# Nanobody replacements at the CopZ interface

The target is the bacterial copper chaperone CopZ: MAVATIEVQGMTCQGCVKSVTKALQAVDGVTSTDVSLEKNQATVTYEEGKTTVSDLKLAIEDAGYDVA

The starting binder is a nanobody (VHH): QVQLVESGGGLVQAGGSLRLSCAASGFKRKKVNIYWYRQAPGKEREWVAAIFSFLGLTEYADSVKGRFTISRDNAKNTVYLQMNSLKPEDTAVYYCYVYRSEDYWGQGTQVTVSA

Folding the sequences together gives this model.
């Protein structure tokens, strides 16, 4: 298990947290997510053998947000 | 160039309906989340509704739930806001908004609901 903290730009309302959460949860190997609107961050716990930080960032981009 | 163009505003009596349109063009990335905001005279701009590219999720401010419906026509790159059971307190300029690398706001469309 590993933990990544990803900066997410473009979260402007409470629905954004839900959208990012569901996009990350759809990635195989993600076990938990904590998306903070206040911090502009997603903290993701994942299985290193199933996915990577790059895959998580791509999932967020594909959901319509920018990652730093 | 990025453009957001709102249309469909007007004058309507309380209890009536209007459908607003937001035509979005010029985005390099087609996956954008689209938001409706509104601003009444003397008040701060407030969020009304959102439609998300992921799974077509929708969200609404509590003040409009059950009355407003947001939808998207991907073939036309257009988002609609169907406003039913309008109240005088819904009177505002309605703005379409996108964030992708920077903020994009439309010019706004006036909605006026008379008693």
């Amino acid at each position: 298990m590993a933990v990544a903290t990803i900066e997410v730009q473009g979260m402007t309302c409470q629905g954004c947290v839900k959208s990012v959460t569901k996009a990350l949860q759809a990635v195989d190997g993600v076990t938990s997510t904590d998306v903070s609107l206040e911090k502009n961050q997603a903290t993701v716990t994942y299985e290193e053998g199933k996915t990577t930080v790059s895959d998580l960032k791509l999932a967020i981009e594909d959901a319509g947000y920018d990652v730093a | 160039q990025v453009q957001l163009v709102e249309s469909g505003g007007g004058l309507v009596q309380a209890g009536g309906s209007l459908r607003l349109s937001c035509a979005a063009s010029g985005f390099k990335r087609k996956k954008v989340n689209i938001y409706w905001y509104r601003q009444a005279p003397g008040k701060e701009r407030e969020w009304v509704a959102a439609i998300f590219s992921f799974l077509g999720l929708t969200e609404y401010a509590d003040s409009v739930k059950g009355r407003f419906t947001i939808s998207r026509d991907n073939a036309k790159n257009t988002v609609y806001l169907q406003m039913n059971s309008l109240k005088p307190e819904d009177t505002a300029v309605y703005y379409c908004y996108v964030y992708r690398s920077e903020d994009y706001w439309g010019q706004g469309t006036q909605v006026t609901v008379s008693a």

The site on CopZ includes a loop carrying Gly10, Thr12 and Cys13, a helix presenting Cys16, Ser19, Lys18 and Lys22, and a partly acidic stretch from Glu61 to Asp66. Numbering is sequential along each chain, with no antibody scheme. All structures and binding effects here are computed rather than measured. Each mutant is made from, and compared with, the baseline, meaning the best design so far.

## F52H, F54E and Y99H

Together, F52H, F54E and Y99H are expected to reduce affinity sharply. The original rings cover the target's helix, Ala63, Gln9 and Gly10. The mutant cannot be placed reliably, so lost hydrophobic cover is only a plausible cause.

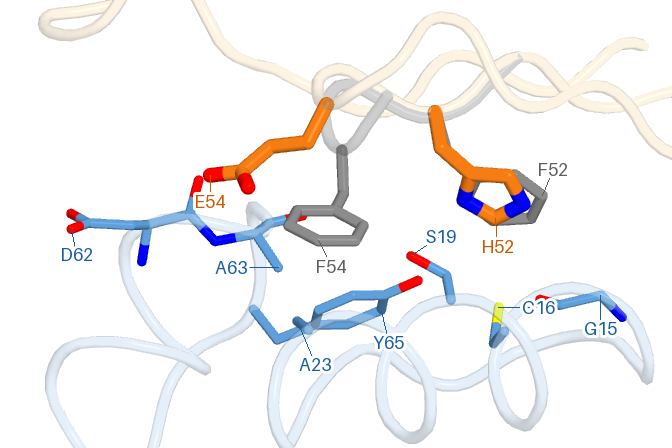
F52H and F54E overlaid on the baseline pose, with old side chains gray, new ones orange, and target residues, including Cys16, Ser19 and Ala63, blue. Here and below, any dashes link polar atoms that lie close in one sampled model; the description keeps to bonds found in a majority of the models.

## V32Y and S53V

With V32Y and S53V, predicted affinity increases, and both enter the baseline. Binder Tyr32 grazes target Gly64, where valine had no steady contact. Binder Val53 trades serine's hydrogen bond to the target's Ala63 backbone for light contact with Asp62 and Ala63. These small changes do not clearly explain the gain.

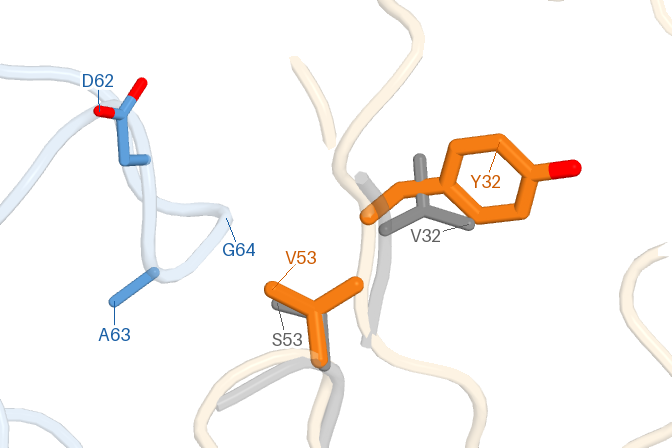
S53V and V32Y near target Asp62, Ala63 and Gly64.

## L55D, L57S and D103E

The mutant with L55D, L57S and D103E ranks higher and becomes the baseline. In CDR2, Asp55 gains a salt bridge to target Lys22, while Ser57 gives up most of leucine's packing against target Ser19 and Lys22. Binder position 103 stays out of contact. Charge pairing may drive the gain, though it is not tested alone.

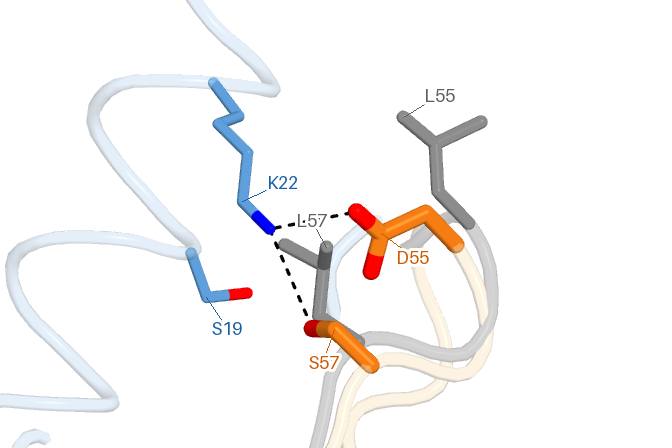
L57S and L55D beside target Ser19 and Lys22.

## Y99S

Y99S is expected to hurt. The CDR3 tyrosine lies against target Gln9 and Gly10, whereas serine reaches only Gly10. Binder Arg100 and Ser101 gain contacts, but Arg29 and Arg100 lose their salt bridges to target Glu61, so the cost may depend on how neighbouring residues settle.

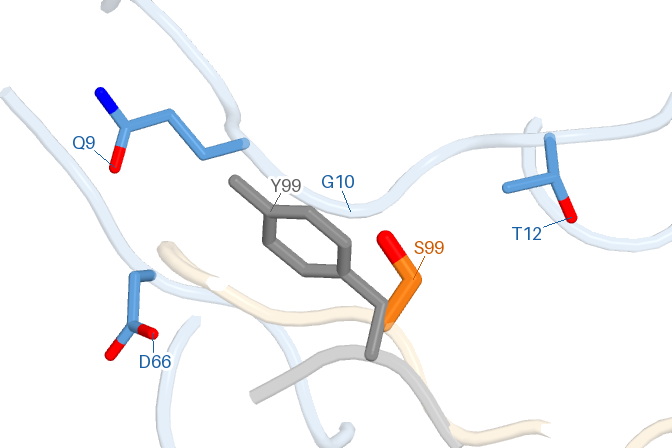
Y99S with target Gln9, Gly10, Thr12 and Asp66.

## R29Y, N33E and S57Q

The modelled interaction gets much weaker with R29Y, N33E and S57Q, and no dependable pose emerges. In the baseline's CDR1, Arg29 pairs with target Glu61, and Asn33 hydrogen-bonds to target Tyr65 and the Ala63 backbone. A longer, charged glutamate may not fit there, but the replacements' effects cannot be separated.

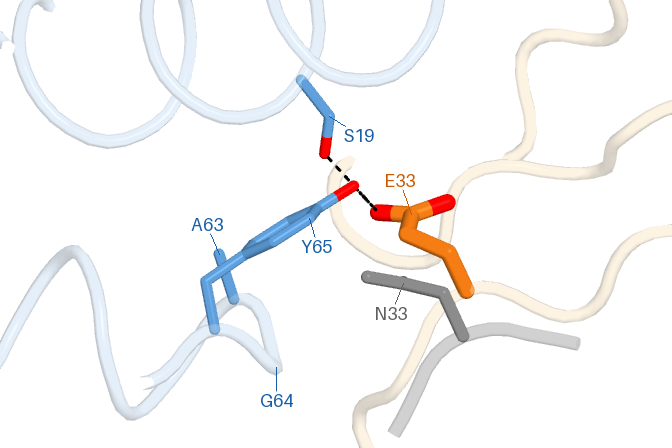
N33E with target Ser19, Ala63, Gly64 and Tyr65.

## S57A, Y99W and S101R

S57A, Y99W and S101R leave predicted affinity about the same, so the baseline stands. Binder Trp99 keeps tyrosine's contacts and adds a hydrogen bond to target Asp66, while Ala57 and Arg101 behave like their predecessors. Binder Arg100 loses a hydrogen bond to target Gly64, possibly offsetting the new one.

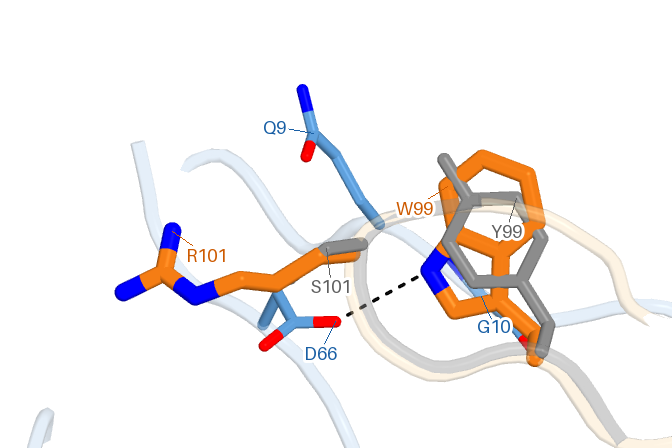
Y99W and S101R near target Gln9, Gly10 and Asp66.

## R29E, Y99S and E102G

Combining R29E, Y99S and E102G is expected to enhance affinity, and all three carry forward. The contacts do not explain why: binder positions 29 and 100 lose salt bridges to target Glu61, and Ser99 and Gly102 only skim the target. Since Y99S alone ranks lower, its companions presumably compensate, perhaps with glycine letting CDR3 relax.

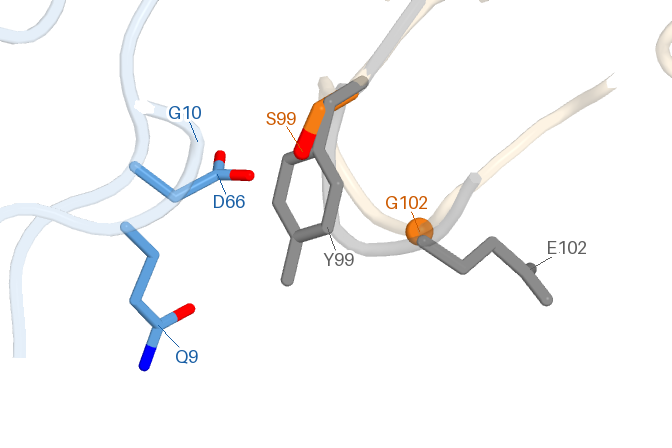
Y99S and E102G near target Gln9, Gly10 and Asp66.

## K28T, S99Y and S101R

The K28T, S99Y and S101R mutant ranks about level and is not kept. Binder Tyr99 again rests on target Gln9 and Gly10, and binder Arg101 forms salt bridges with target Glu61 and Asp66. Position 28 has no steady partner. The cost of stripping water from charged groups may cancel the added pairing.

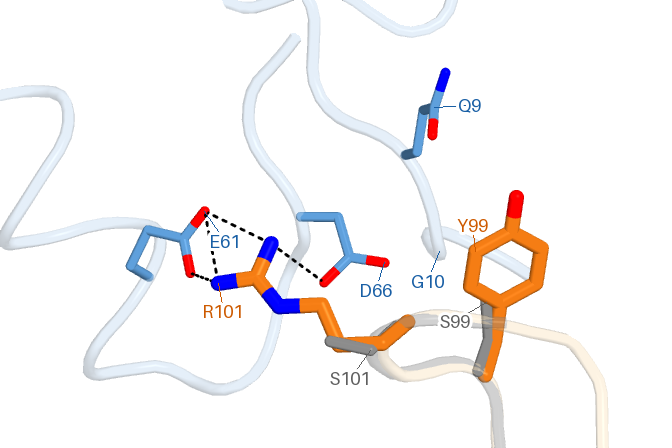
S99Y and S101R with target Gln9, Gly10, Glu61 and Asp66.

## S57Y

Predicted affinity decreases with S57Y. The CDR2 serine sits lightly by target Lys22, while tyrosine leans on target Lys18, and binder Glu59 loses contact with target Gly15. The bulky ring may disturb its neighbour's fit against the helix.

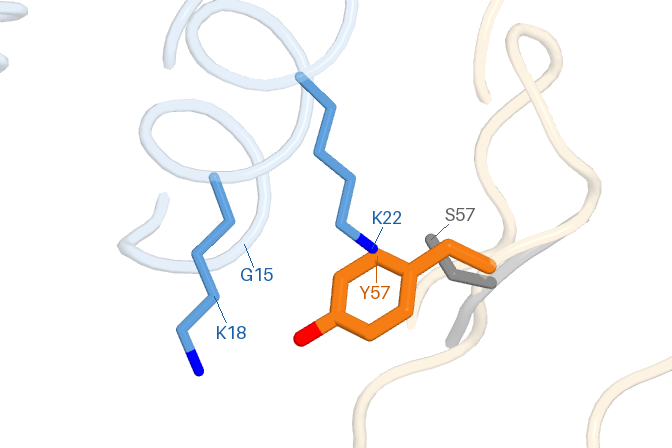
S57Y beside target Gly15, Lys18 and Lys22.

## N33D and S101K

N33D with S101K ranks far lower and yields no trustworthy pose. Aspartate matches the size of binder Asn33 but cannot donate a hydrogen bond to the target's Ala63 backbone. That seems the likelier cause, since binder position 101 holds target Asp66 through its backbone and accepts arginine in other mutants.

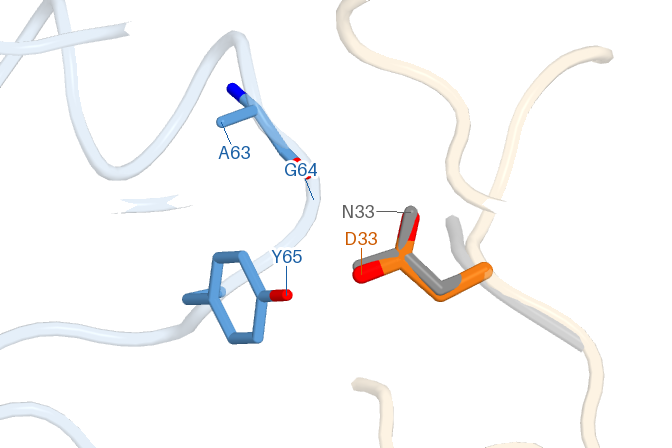
N33D overlaid on the baseline pose near target Ala63, Gly64 and Tyr65.

## N33K

N33K alone is expected to reduce affinity greatly. The mutant's placement is uncertain, but a long, charged lysine probably cannot reproduce the short amide's hydrogen bonds to target Ala63 and Tyr65. This isolates binder position 33 as sensitive.

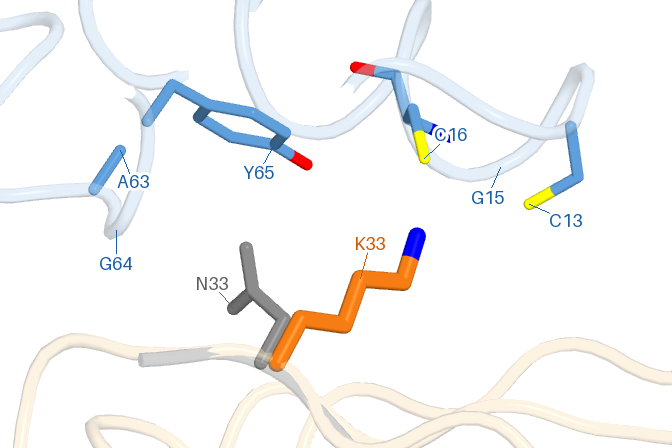
N33K overlaid on the baseline pose near target Cys16, Ala63 and Tyr65.

## F54L and G102P

With F54L and G102P, the modelled interaction gets far weaker. Binder Leu54 stays on the target helix but loses phenylalanine's reach to target Ala63. Binder Pro102 gives up a faint contact with target Asp66, and Arg100 loses its hydrogen bond to target Glu61. Either the missing ring or a stiffer CDR3 could be responsible.

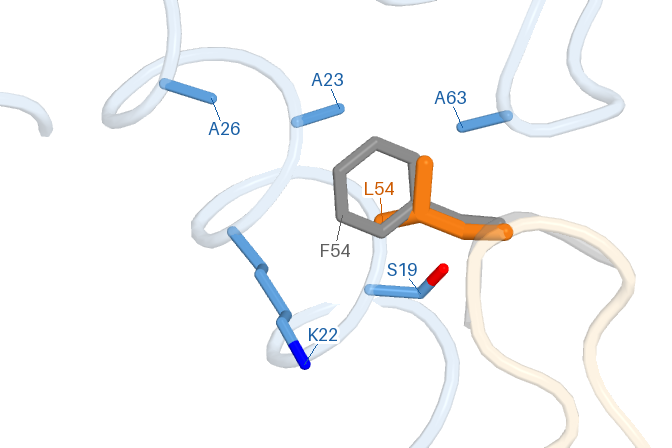
F54L among target Ser19, Lys22, Ala23 and Ala63.

## Y35H

Y35H is expected to help and joins the baseline. The CDR1 tyrosine presses on target Cys16, while the smaller histidine lightly meets Thr12, Cys13 and Cys16. Binder Asn33 now also nestles against target Tyr65, suggesting that less bulk allows a closer fit nearby.

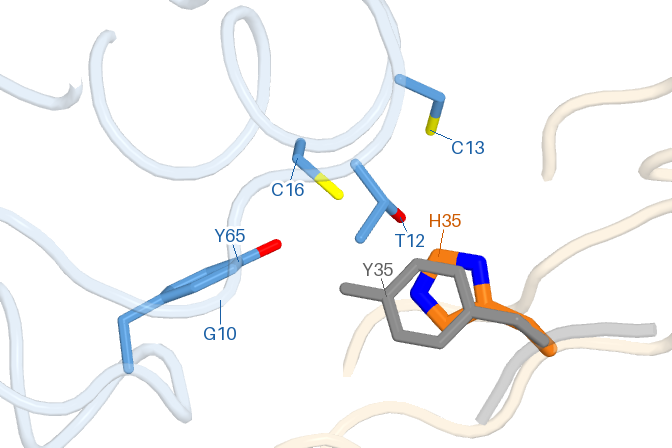
Y35H with target Thr12, Cys13, Cys16 and Tyr65.

## E59D, R100L and S101V

Predicted affinity decreases steeply with E59D, R100L and S101V. The shorter binder Asp59 loses the salt bridge to target Lys18. Binder Leu100 still touches the target but loses arginine's salt bridge to Asp66 and hydrogen bond to the Glu61 backbone. Binder Val101 keeps its backbone bond. The lost polar links probably outweigh a new bridge from binder Lys30 to target Asp66.

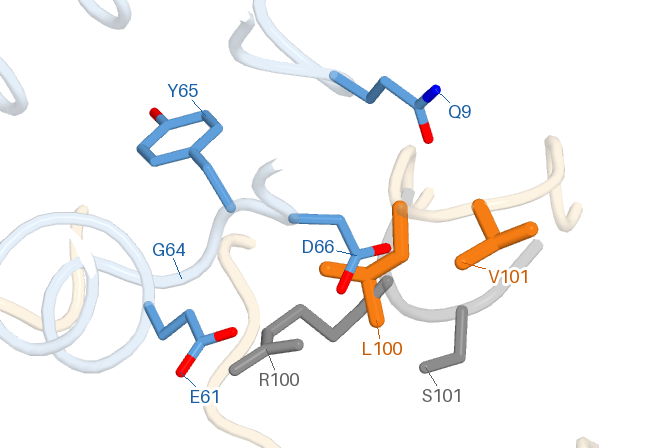
R100L and S101V near target Glu61, Tyr65 and Asp66.

## D55I, S57N and Y97F

D55I, S57N and Y97F are expected to hurt considerably. Target Lys22 loses both its salt bridge from binder Asp55 and the hydrogen bond that Ser57 makes in the current baseline. Binder Phe97 still rests on target Thr12, which points toward the CDR2 replacements, although the missing hydroxyl could also matter.

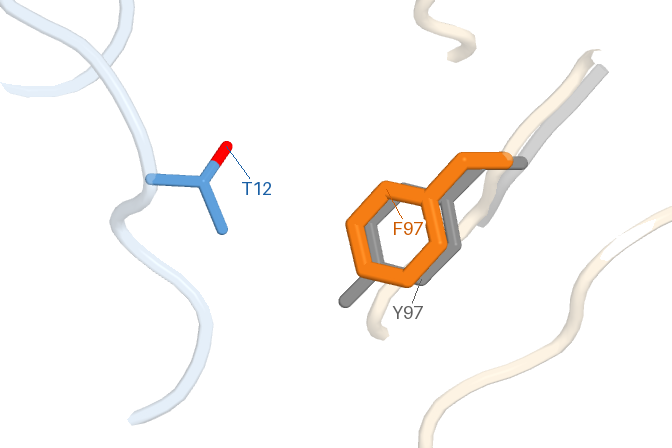
Y97F beside target Thr12.

## S101G

S101G leaves the modelled interaction essentially unchanged and is not adopted. This CDR3 residue bonds to target Asp66 through its backbone, which glycine also does, so the side chain appears dispensable.

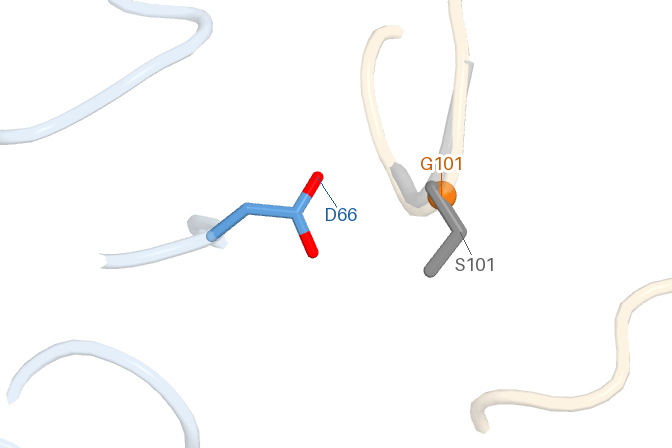
S101G beside target Asp66.

## K31R, S99L and S101N

The mutant carrying K31R, S99L and S101N ranks lower. Binder Arg31 adds a hydrogen bond to the backbone of target Asp62, Leu99 sits more firmly on target Gly10, and Asn101 retains the bond to target Asp66. These contacts offer no clear reason for the drop.

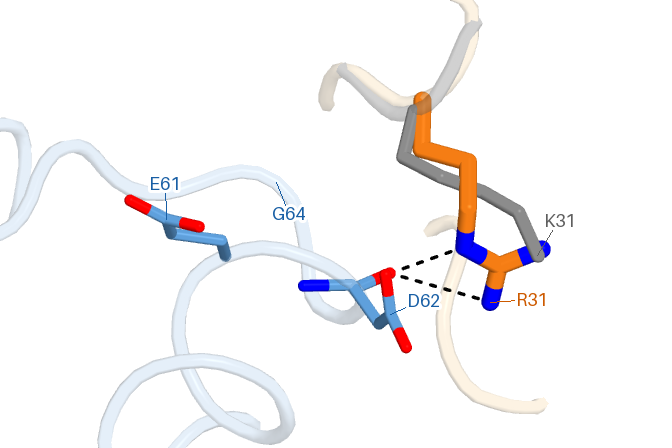
K31R near target Glu61, Asp62 and Gly64.

## G102V

Predicted affinity holds roughly steady with G102V, and the baseline keeps glycine. Valine loses a marginal contact with target Asp66. Binder Ser99 and Arg100 gain hydrogen bonds while Asn33 and Trp47 lose packing, changes that may balance out.

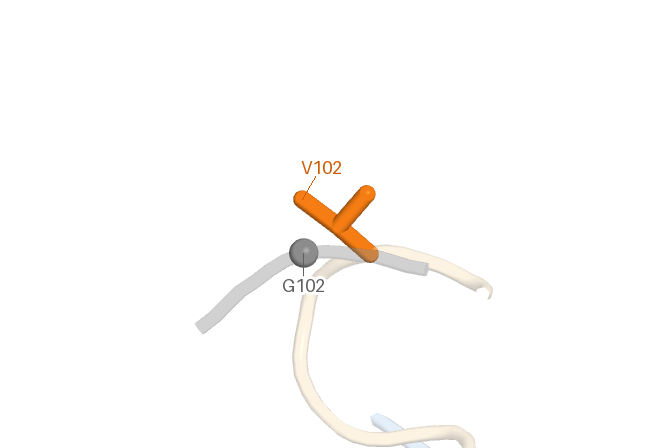
G102V, with no target residue close enough to draw.

## N33T and F54V

N33T and F54V are expected to reduce affinity substantially. Binder Thr33 lacks asparagine's hydrogen bonds to target Ala63 and Tyr65. Binder Val54 meets target Ser19 and Ala23 but no longer Lys22 or Ala63. Both loosen the hold around Ala63, so either may contribute.

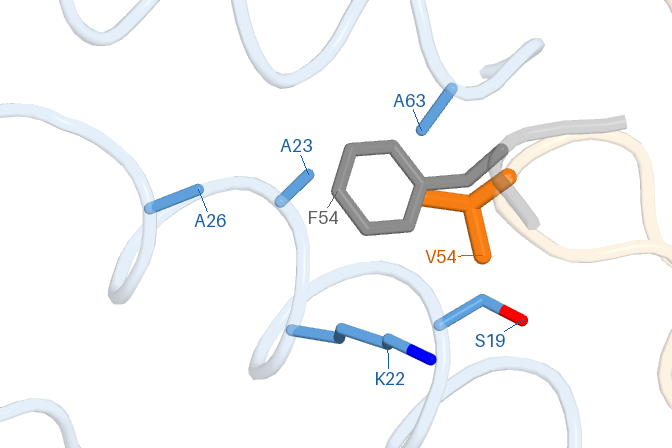
F54V among target Ser19, Lys22, Ala23 and Ala63.

## The resulting design

The best design overall is the baseline established by Y35H: QVQLVESGGGLVQAGGSLRLSCAASGFKEKKYNIHWYRQAPGKEREWVAAIFVFDGSTEYADSVKGRFTISRDNAKNTVYLQMNSLKPEDTAVYYCYVSRSGEYWGQGTQVTVSA

It carries R29E, V32Y, Y35H, S53V, L55D, L57S, Y99S, E102G and D103E. It ranks far higher than the start, and its interface is predicted with confidence.

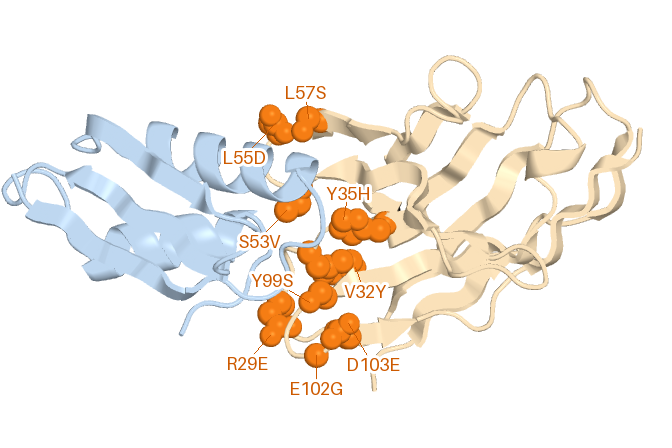
The final complex, with CopZ pale blue, the nanobody pale orange, and side chains that differ from the start as orange spheres.

## What CopZ wants from a binder

The predictions favor a short, neutral amide at binder position 33, bonding to target Ala63 and Tyr65, with histidine preferred over tyrosine at 35. Along the target helix, they favor aromatic Phe52 and Phe54, acidic Asp55 and Glu59 facing target Lys22 and Lys18, and a small residue at 57. In CDR3, they favor Arg100 against target Glu61 and Asp66, while position 101 works mainly through its backbone. Support for positions 52, 54, 55, 59 and 100 comes from combined replacements and is less certain.

The predictions argue against charging position 33, shrinking Phe54, putting a bulky ring at 57, or removing the partners of the target's lysines. Extra contacts around positions 99 and 101 do not reliably raise predicted affinity.